# Fitting a minibinder to a bacterial PIN domain

The surface we are going to look at belongs to a bacterial PIN domain-containing protein. It offered a binder a hydrophobic patch formed largely by helices, a pair of glutamates beside that patch, and loops with backbone available for hydrogen bonding.

Here is the target: MKYLLDTHAFLWAVFSPEKLSVNAKLLIKDGENLLFLSTISFWEISLKYGLGKLELTGCVPEELPEVASAMQLELLHPSPEDMASFHRLPRVAHKDPFDRLIIWQTLQNKLHLVSKDQRLSEYQPLGLKVVW

And here is the starting minibinder, 66 residues long: DLEESKKKIKKLFFKFKNGKISRRKGKIELKKIVKTGLELLIKLRFLKEEGIDEADARKFLKLWRS

Every structure and outcome you will meet came from computation, with nothing measured at the bench. In each round, a script made mutations in the best binder so far, which I will call the reference.

## The hydrophobic patch and the loop around target G31

Round 1 was L41Q+L61F. Binder L41 rested against target E66 and V67, while L61 only grazed target Q72. Modelled with the target, the variant was seemingly a far weaker binder. It could not be placed reliably, so there were no new contacts to read. A polar glutamine may have suited the valine poorly, although either mutation could have been responsible.

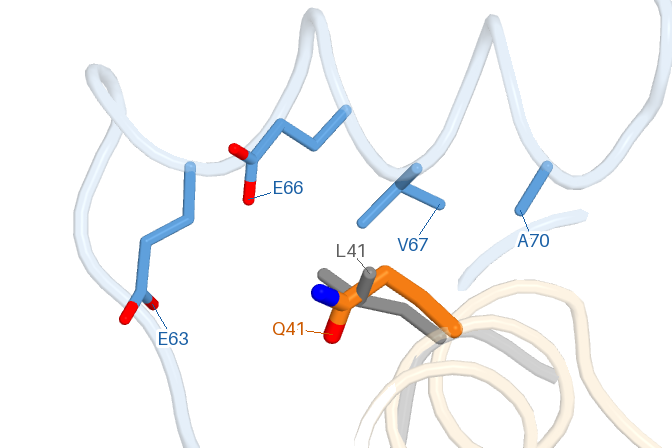
L41Q is shown with the old side chain gray, the new one orange, and target E63, E66, V67 and A70 blue. Dashes in these pictures mark polar contacts in a single prediction; the description keeps to bonds found in a majority of the models.

Round 2 tried L61I+R65Q. Binder L61 lay at the edge of target Q72. R65 hydrogen-bonded to the backbone of target I28, D30 and N33, bonded backbone to backbone with G31, and leaned on L35. The predicted interface was far less stable, with no dependable arrangement. Glutamine presumably lacked the reach and the array of hydrogen-bond donors that arginine offered the loop.

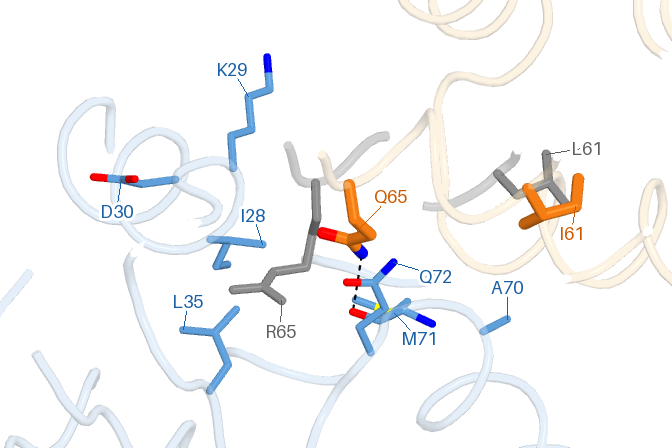
R65Q and L61I are shown with target I28, D30, L35 and Q72.

Round 3 brought L40T+L44F. Binder L40 sat against target A70 and M71, and L44 had no lasting contact. In the prediction, the binder appeared to hold the target less tightly. T40 kept only target A70, and F44 found no steady partner. These contacts did not settle which mutation was to blame.

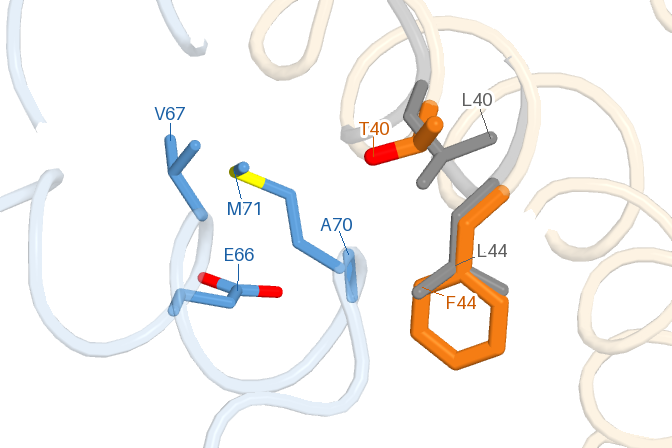
L40T and L44F appear with target E66, V67, A70 and M71.

Round 4, R58D+R65N, replaced one binder arginine that brushed target S69 and A70 and another that bonded to the loop. The computed interaction was far weaker than the reference's, and its geometry was uncertain. Asparagine was probably too short for the loop, and aspartate may have been unwelcome near the target's glutamates.

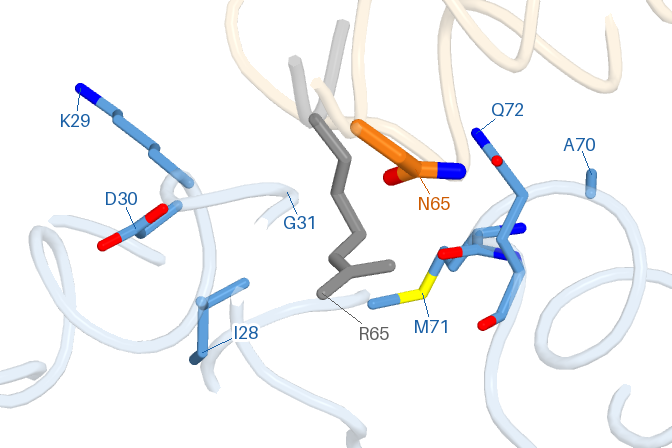
R65N is laid onto the reference pose beside target I28, K29, D30 and G31.

Round 5 was L38I+R45F. Binder L38 made a backbone hydrogen bond with target V14 and nestled against F15, G58 and C59. Binder R45 formed salt bridges with target E63 and E66. The modelled variant seemed a much weaker binder and had no trustworthy position. Isoleucine's branch near the backbone may have spoiled the fit, and phenylalanine could not pair with the acids.

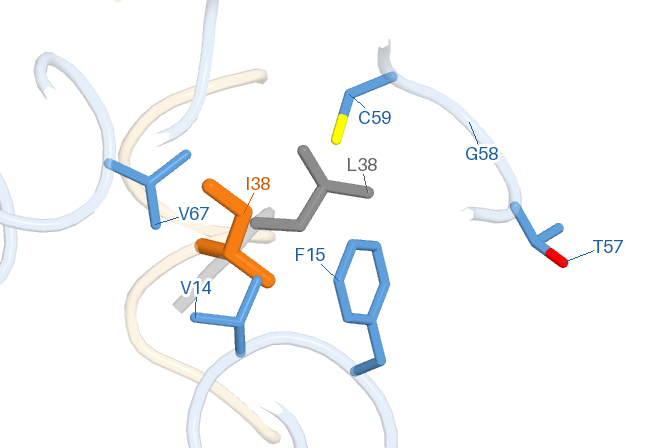
L38I is overlaid on the reference pose with target V14, F15, G58 and C59.

In round 6, T36L+R65Y changed the binder threonine lying against target P17, along with the arginine at the loop. The interface was predicted to be far less stable, and no clear complex emerged. A rigid tyrosine probably could not reproduce arginine's spread of hydrogen bonds, though T36L may have contributed.

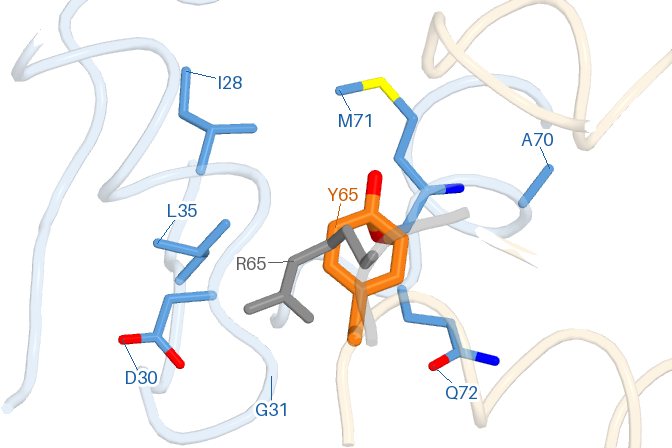
R65Y is drawn with target I28, D30, G31 and L35.

Round 7, K62I+R65T, altered that same arginine and binder K62, which touched target Q72 and hydrogen-bonded to it through the backbone. The binder was expected to attach much less tightly, and its placement was unresolved. Both new residues branch at the beta carbon, which helices tend to dislike, and threonine likely fell short of the loop.

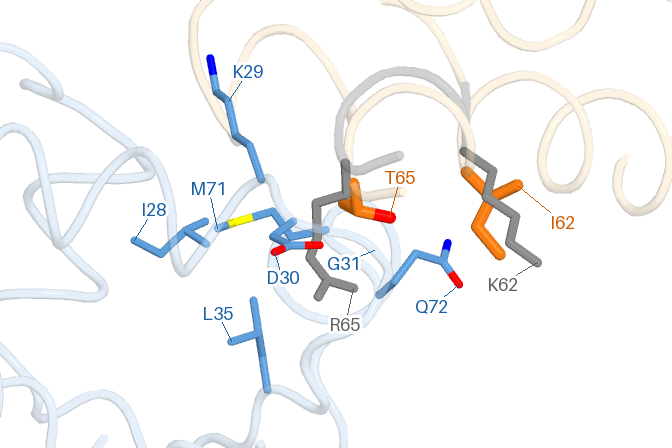
R65T and K62I are shown with target I28, D30, G31 and Q72.

Round 8 combined L38S+L40W+R45L. The old binder residues met target F15 and its neighbours, A70 and M71, and the two glutamates, respectively. The predicted interaction fell far below the reference's, leaving no credible structure. Lost hydrophobic surface, crowding by tryptophan and lost charge pairing were all plausible causes.

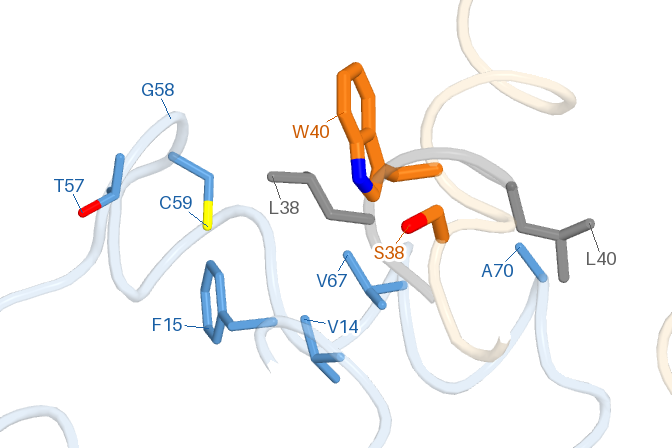
L40W and L38S are superimposed on the reference pose near target V14, F15, V67 and A70.

Round 9 tried L41N+R65E+S66N. Binder L41 lay on target E66 and V67, R65 bonded to the loop, and S66 skimmed target K29 and G31. As modelled, this was a far weaker binder with no settled orientation. Glutamate cannot donate hydrogen bonds to backbone carbonyls, so it probably suited the loop badly, and asparagine offered less hydrophobic surface than leucine.

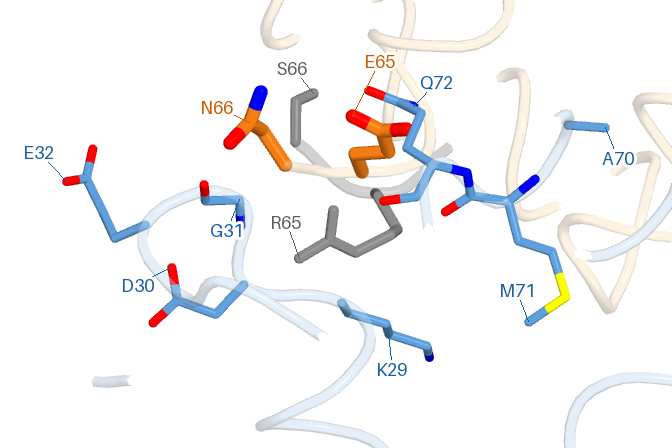
R65E and S66N are laid onto the reference pose near target K29, D30, G31 and E32.

Round 10 was R23K+L40A. Binder R23 had no regular partner, while L40 covered target A70 and M71. The computed interface was about as stable as before, and the starting design remained the reference. A40 touched only target A70, and binder K62 lost its hydrogen bond to target Q72. Apparently position 40 could do without target M71, so that loss alone hardly explained round 3.

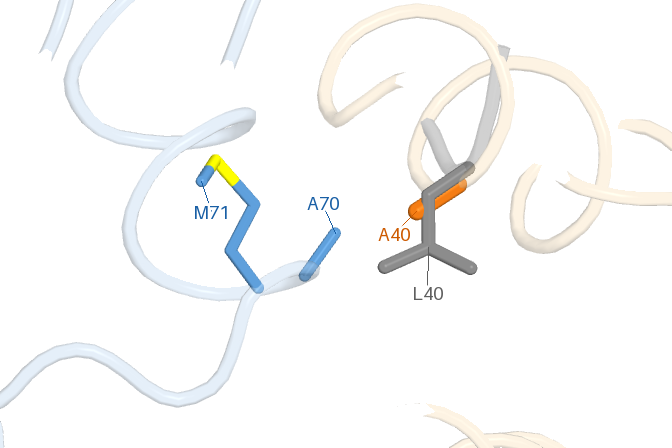
L40A appears beside target A70 and M71.

## Around the target's glutamates and K29

Round 11 introduced K35P+L41Y. Binder K35 made glancing contact with target P17, and L41 rested on target E66 and V67. The binder was predicted to hold the target more tightly, and it became the reference. Y41 kept leucine's contacts and also reached target E63, lying against it and forming a hydrogen bond. P35 brushed target P17 and K29, while binder R45 lost its salt bridge to target E66. Tyrosine plausibly helped by combining a hydrophobic ring with a polar tip, though proline may also have stiffened the binder's loop.

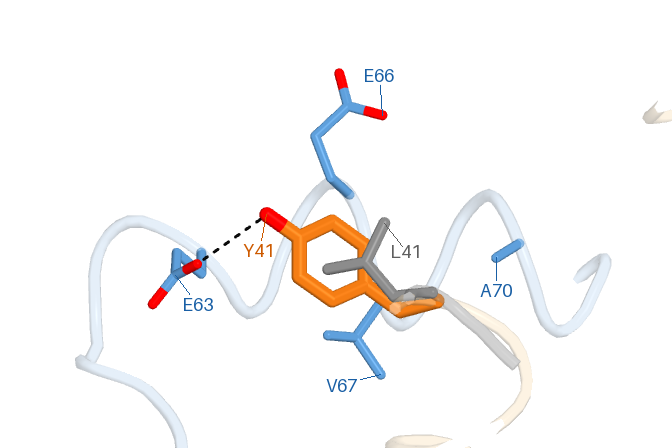
L41Y is shown with target E63, E66, V67 and A70.

Round 12, Y41R+S66H, replaced that tyrosine at target E63, E66 and V67, plus the serine skimming target K29 and G31. The modelled interaction was far weaker than the reference's, with no reliable binding mode. Positive charge near the acids was perhaps no substitute for the ring, but the histidine's share was unknown.

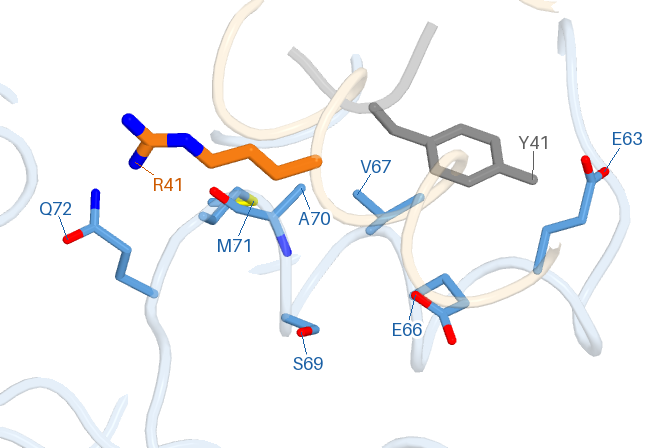
Y41R is overlaid on the reference pose with target E63, E66, V67 and A70.

Round 13 was K31N+I42R. Binder K31 by then only grazed target K29, and I42 had no steady contact. In the modelled complex, the variant seemed a far stronger binder, and both mutations were carried forward. N31 hydrogen-bonded to target K29, R42 to the backbone of target G58, and binder K27 to the backbone of target K29. Removing a positive charge beside a target lysine may have eased repulsion, while the long arginine likely added an anchor. Neither mutation was tested alone.

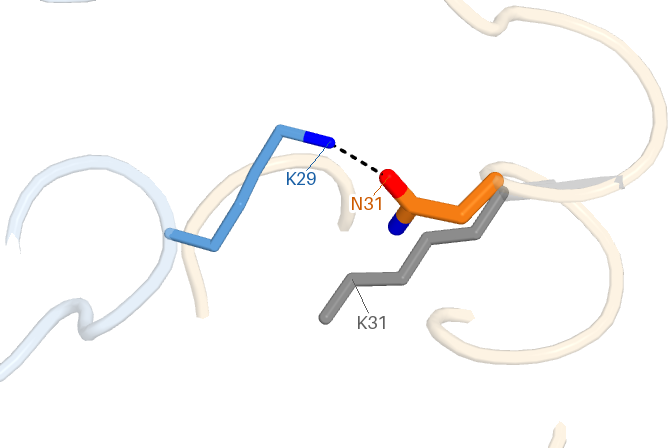
K31N is drawn beside target K29.

## The binder's last helix and its wider scaffold

Round 14 tried K62S+R65Y, at the binder residues bonded to target Q72 and to the loop around target G31. The predicted interface was much less stable. S62 scarcely reached target Q72. Y65 kept the backbone bond with target G31, touched K29, M71 and Q72, and bonded to the M71 backbone, but lost the bonds to I28, D30 and N33. Among other shifts, binder K27 released target K29. The new contacts apparently could not repay these losses.

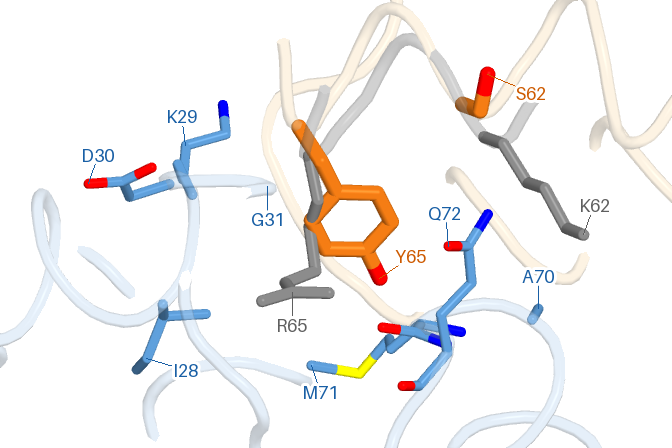
R65Y and K62S appear with target I28, K29, G31, M71 and Q72.

Round 15, D1S+V34A+K43A, changed three binder residues with no lasting target contact. The binder appeared, by computation, to bind more tightly, and this became the reference. The new residues did not engage the target either. Binder L38 traded packing against target V14 for G58, and binder R65 settled against target G31. The contacts did not really explain the gain.

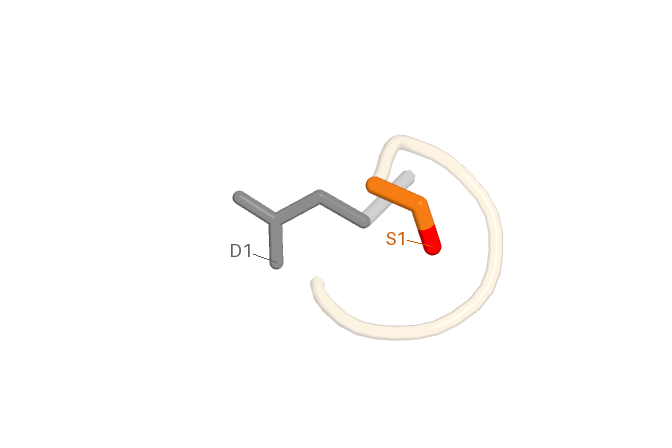
D1S is shown with no target residue near enough to draw.

## The target helix from E63 to M71 and nearby loops

Round 16 combined L40F+R42K+R58P. Binder L40 touched target A70 and M71, and R42 bonded to target G58. Binder R58 by then had a salt bridge with target E66 and a hydrogen bond to S69. The predicted interaction was far weaker than the reference's. F40 retained only target A70, K42 kept its bond, and P58 made no steady contact. Binder Y41 shifted from target E63 toward E66 and A70, and binder K27 lost its bond. Proline may have distorted its helix as well as removing arginine's contacts, and phenylalanine may have been too bulky.

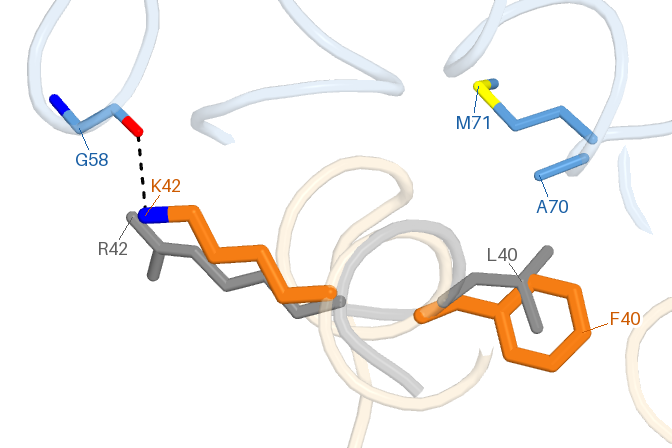
L40F and R42K are drawn with target G58, A70 and M71.

Round 17 was N31R+Y41L, replacing the binder's hydrogen-bond partners for target K29 and E63. The modelled variant was seemingly a weaker binder. R31 touched target K29 and bonded to its backbone, while L41 kept target E66 and V67 but lost E63. Binder R45 took over the target E66 salt bridge from R58, and binder K27 lost its bond. This fitted a preference for tyrosine at 41 and a neutral residue at 31, without separating the two.

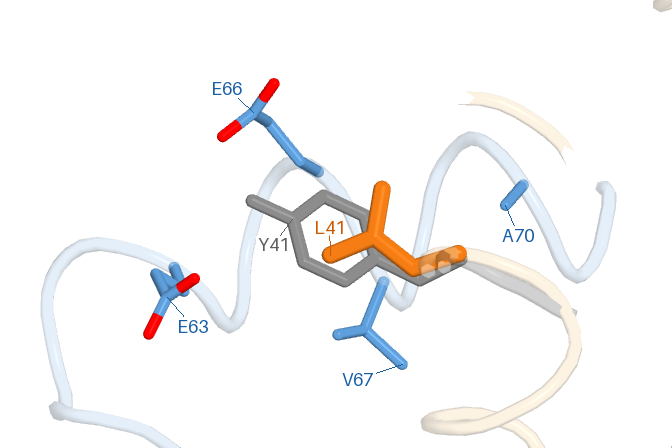
Y41L is shown with target E63, E66, V67 and A70.

Round 18 tried L44I+R65K. Binder L44 lightly touched target E66 and A70, and R65 still held its hydrogen bonds to the loop. The computed interface was less stable. I44 rested on target A70, and K65 bonded to target D30 and N33 but no longer to I28 or G31. Elsewhere, binder P35 gained a bond to target K29, and R58 lost its bond to target S69. Lysine kept the charge but probably could not match arginine's broad, flat set of donors.

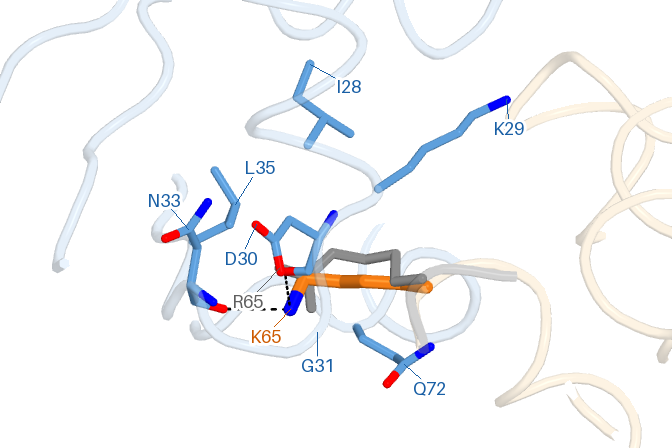
R65K appears with target I28, D30, G31, N33 and Q72.

## The interface as a whole

The best design was the reference from round 15, predicted to bind far more strongly than the start. It carried D1S+K31N+V34A+K35P+L41Y+I42R+K43A.

Here is its sequence: SLEESKKKIKKLFFKFKNGKISRRKGKIELNKIAPTGLELYRALRFLKEEGIDEADARKFLKLWRS

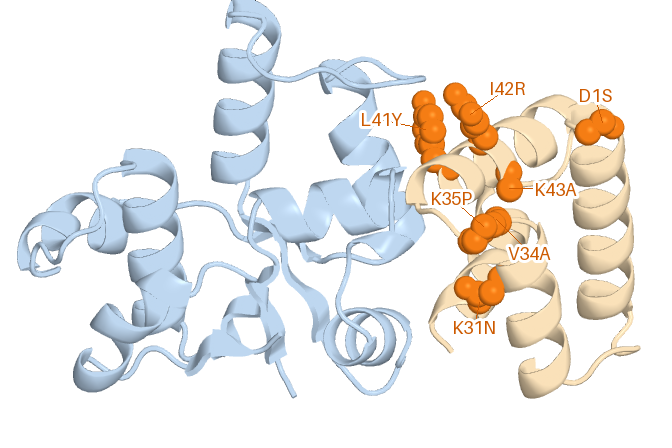
The final complex is shown with the target pale blue, the binder pale orange, and side chains that differ from the start as orange spheres.

So what did this target want? Mutations always came in groups, so these lessons are inferences. The predictions favored arginine at binder position 65, donating hydrogen bonds to the backbone of target I28, D30 and N33. Every variant without it fared worse, even the one with lysine. On the hydrophobic patch, they favored keeping binder G37 and L38, with their backbone bonds to target A13 and V14, and leucine or alanine at 40. Position 41 did best as tyrosine, which covered target V67 and bonded to E63.

Around that core, the predictions favored a neutral asparagine at binder position 31 beside target K29, arginine at 42 reaching target G58, and arginines at 45 and 58 facing the glutamates. They argued against bulky aromatics at 40, polar side chains without a ring at 41, proline or aspartate at 58, and giving up the arginine at 65.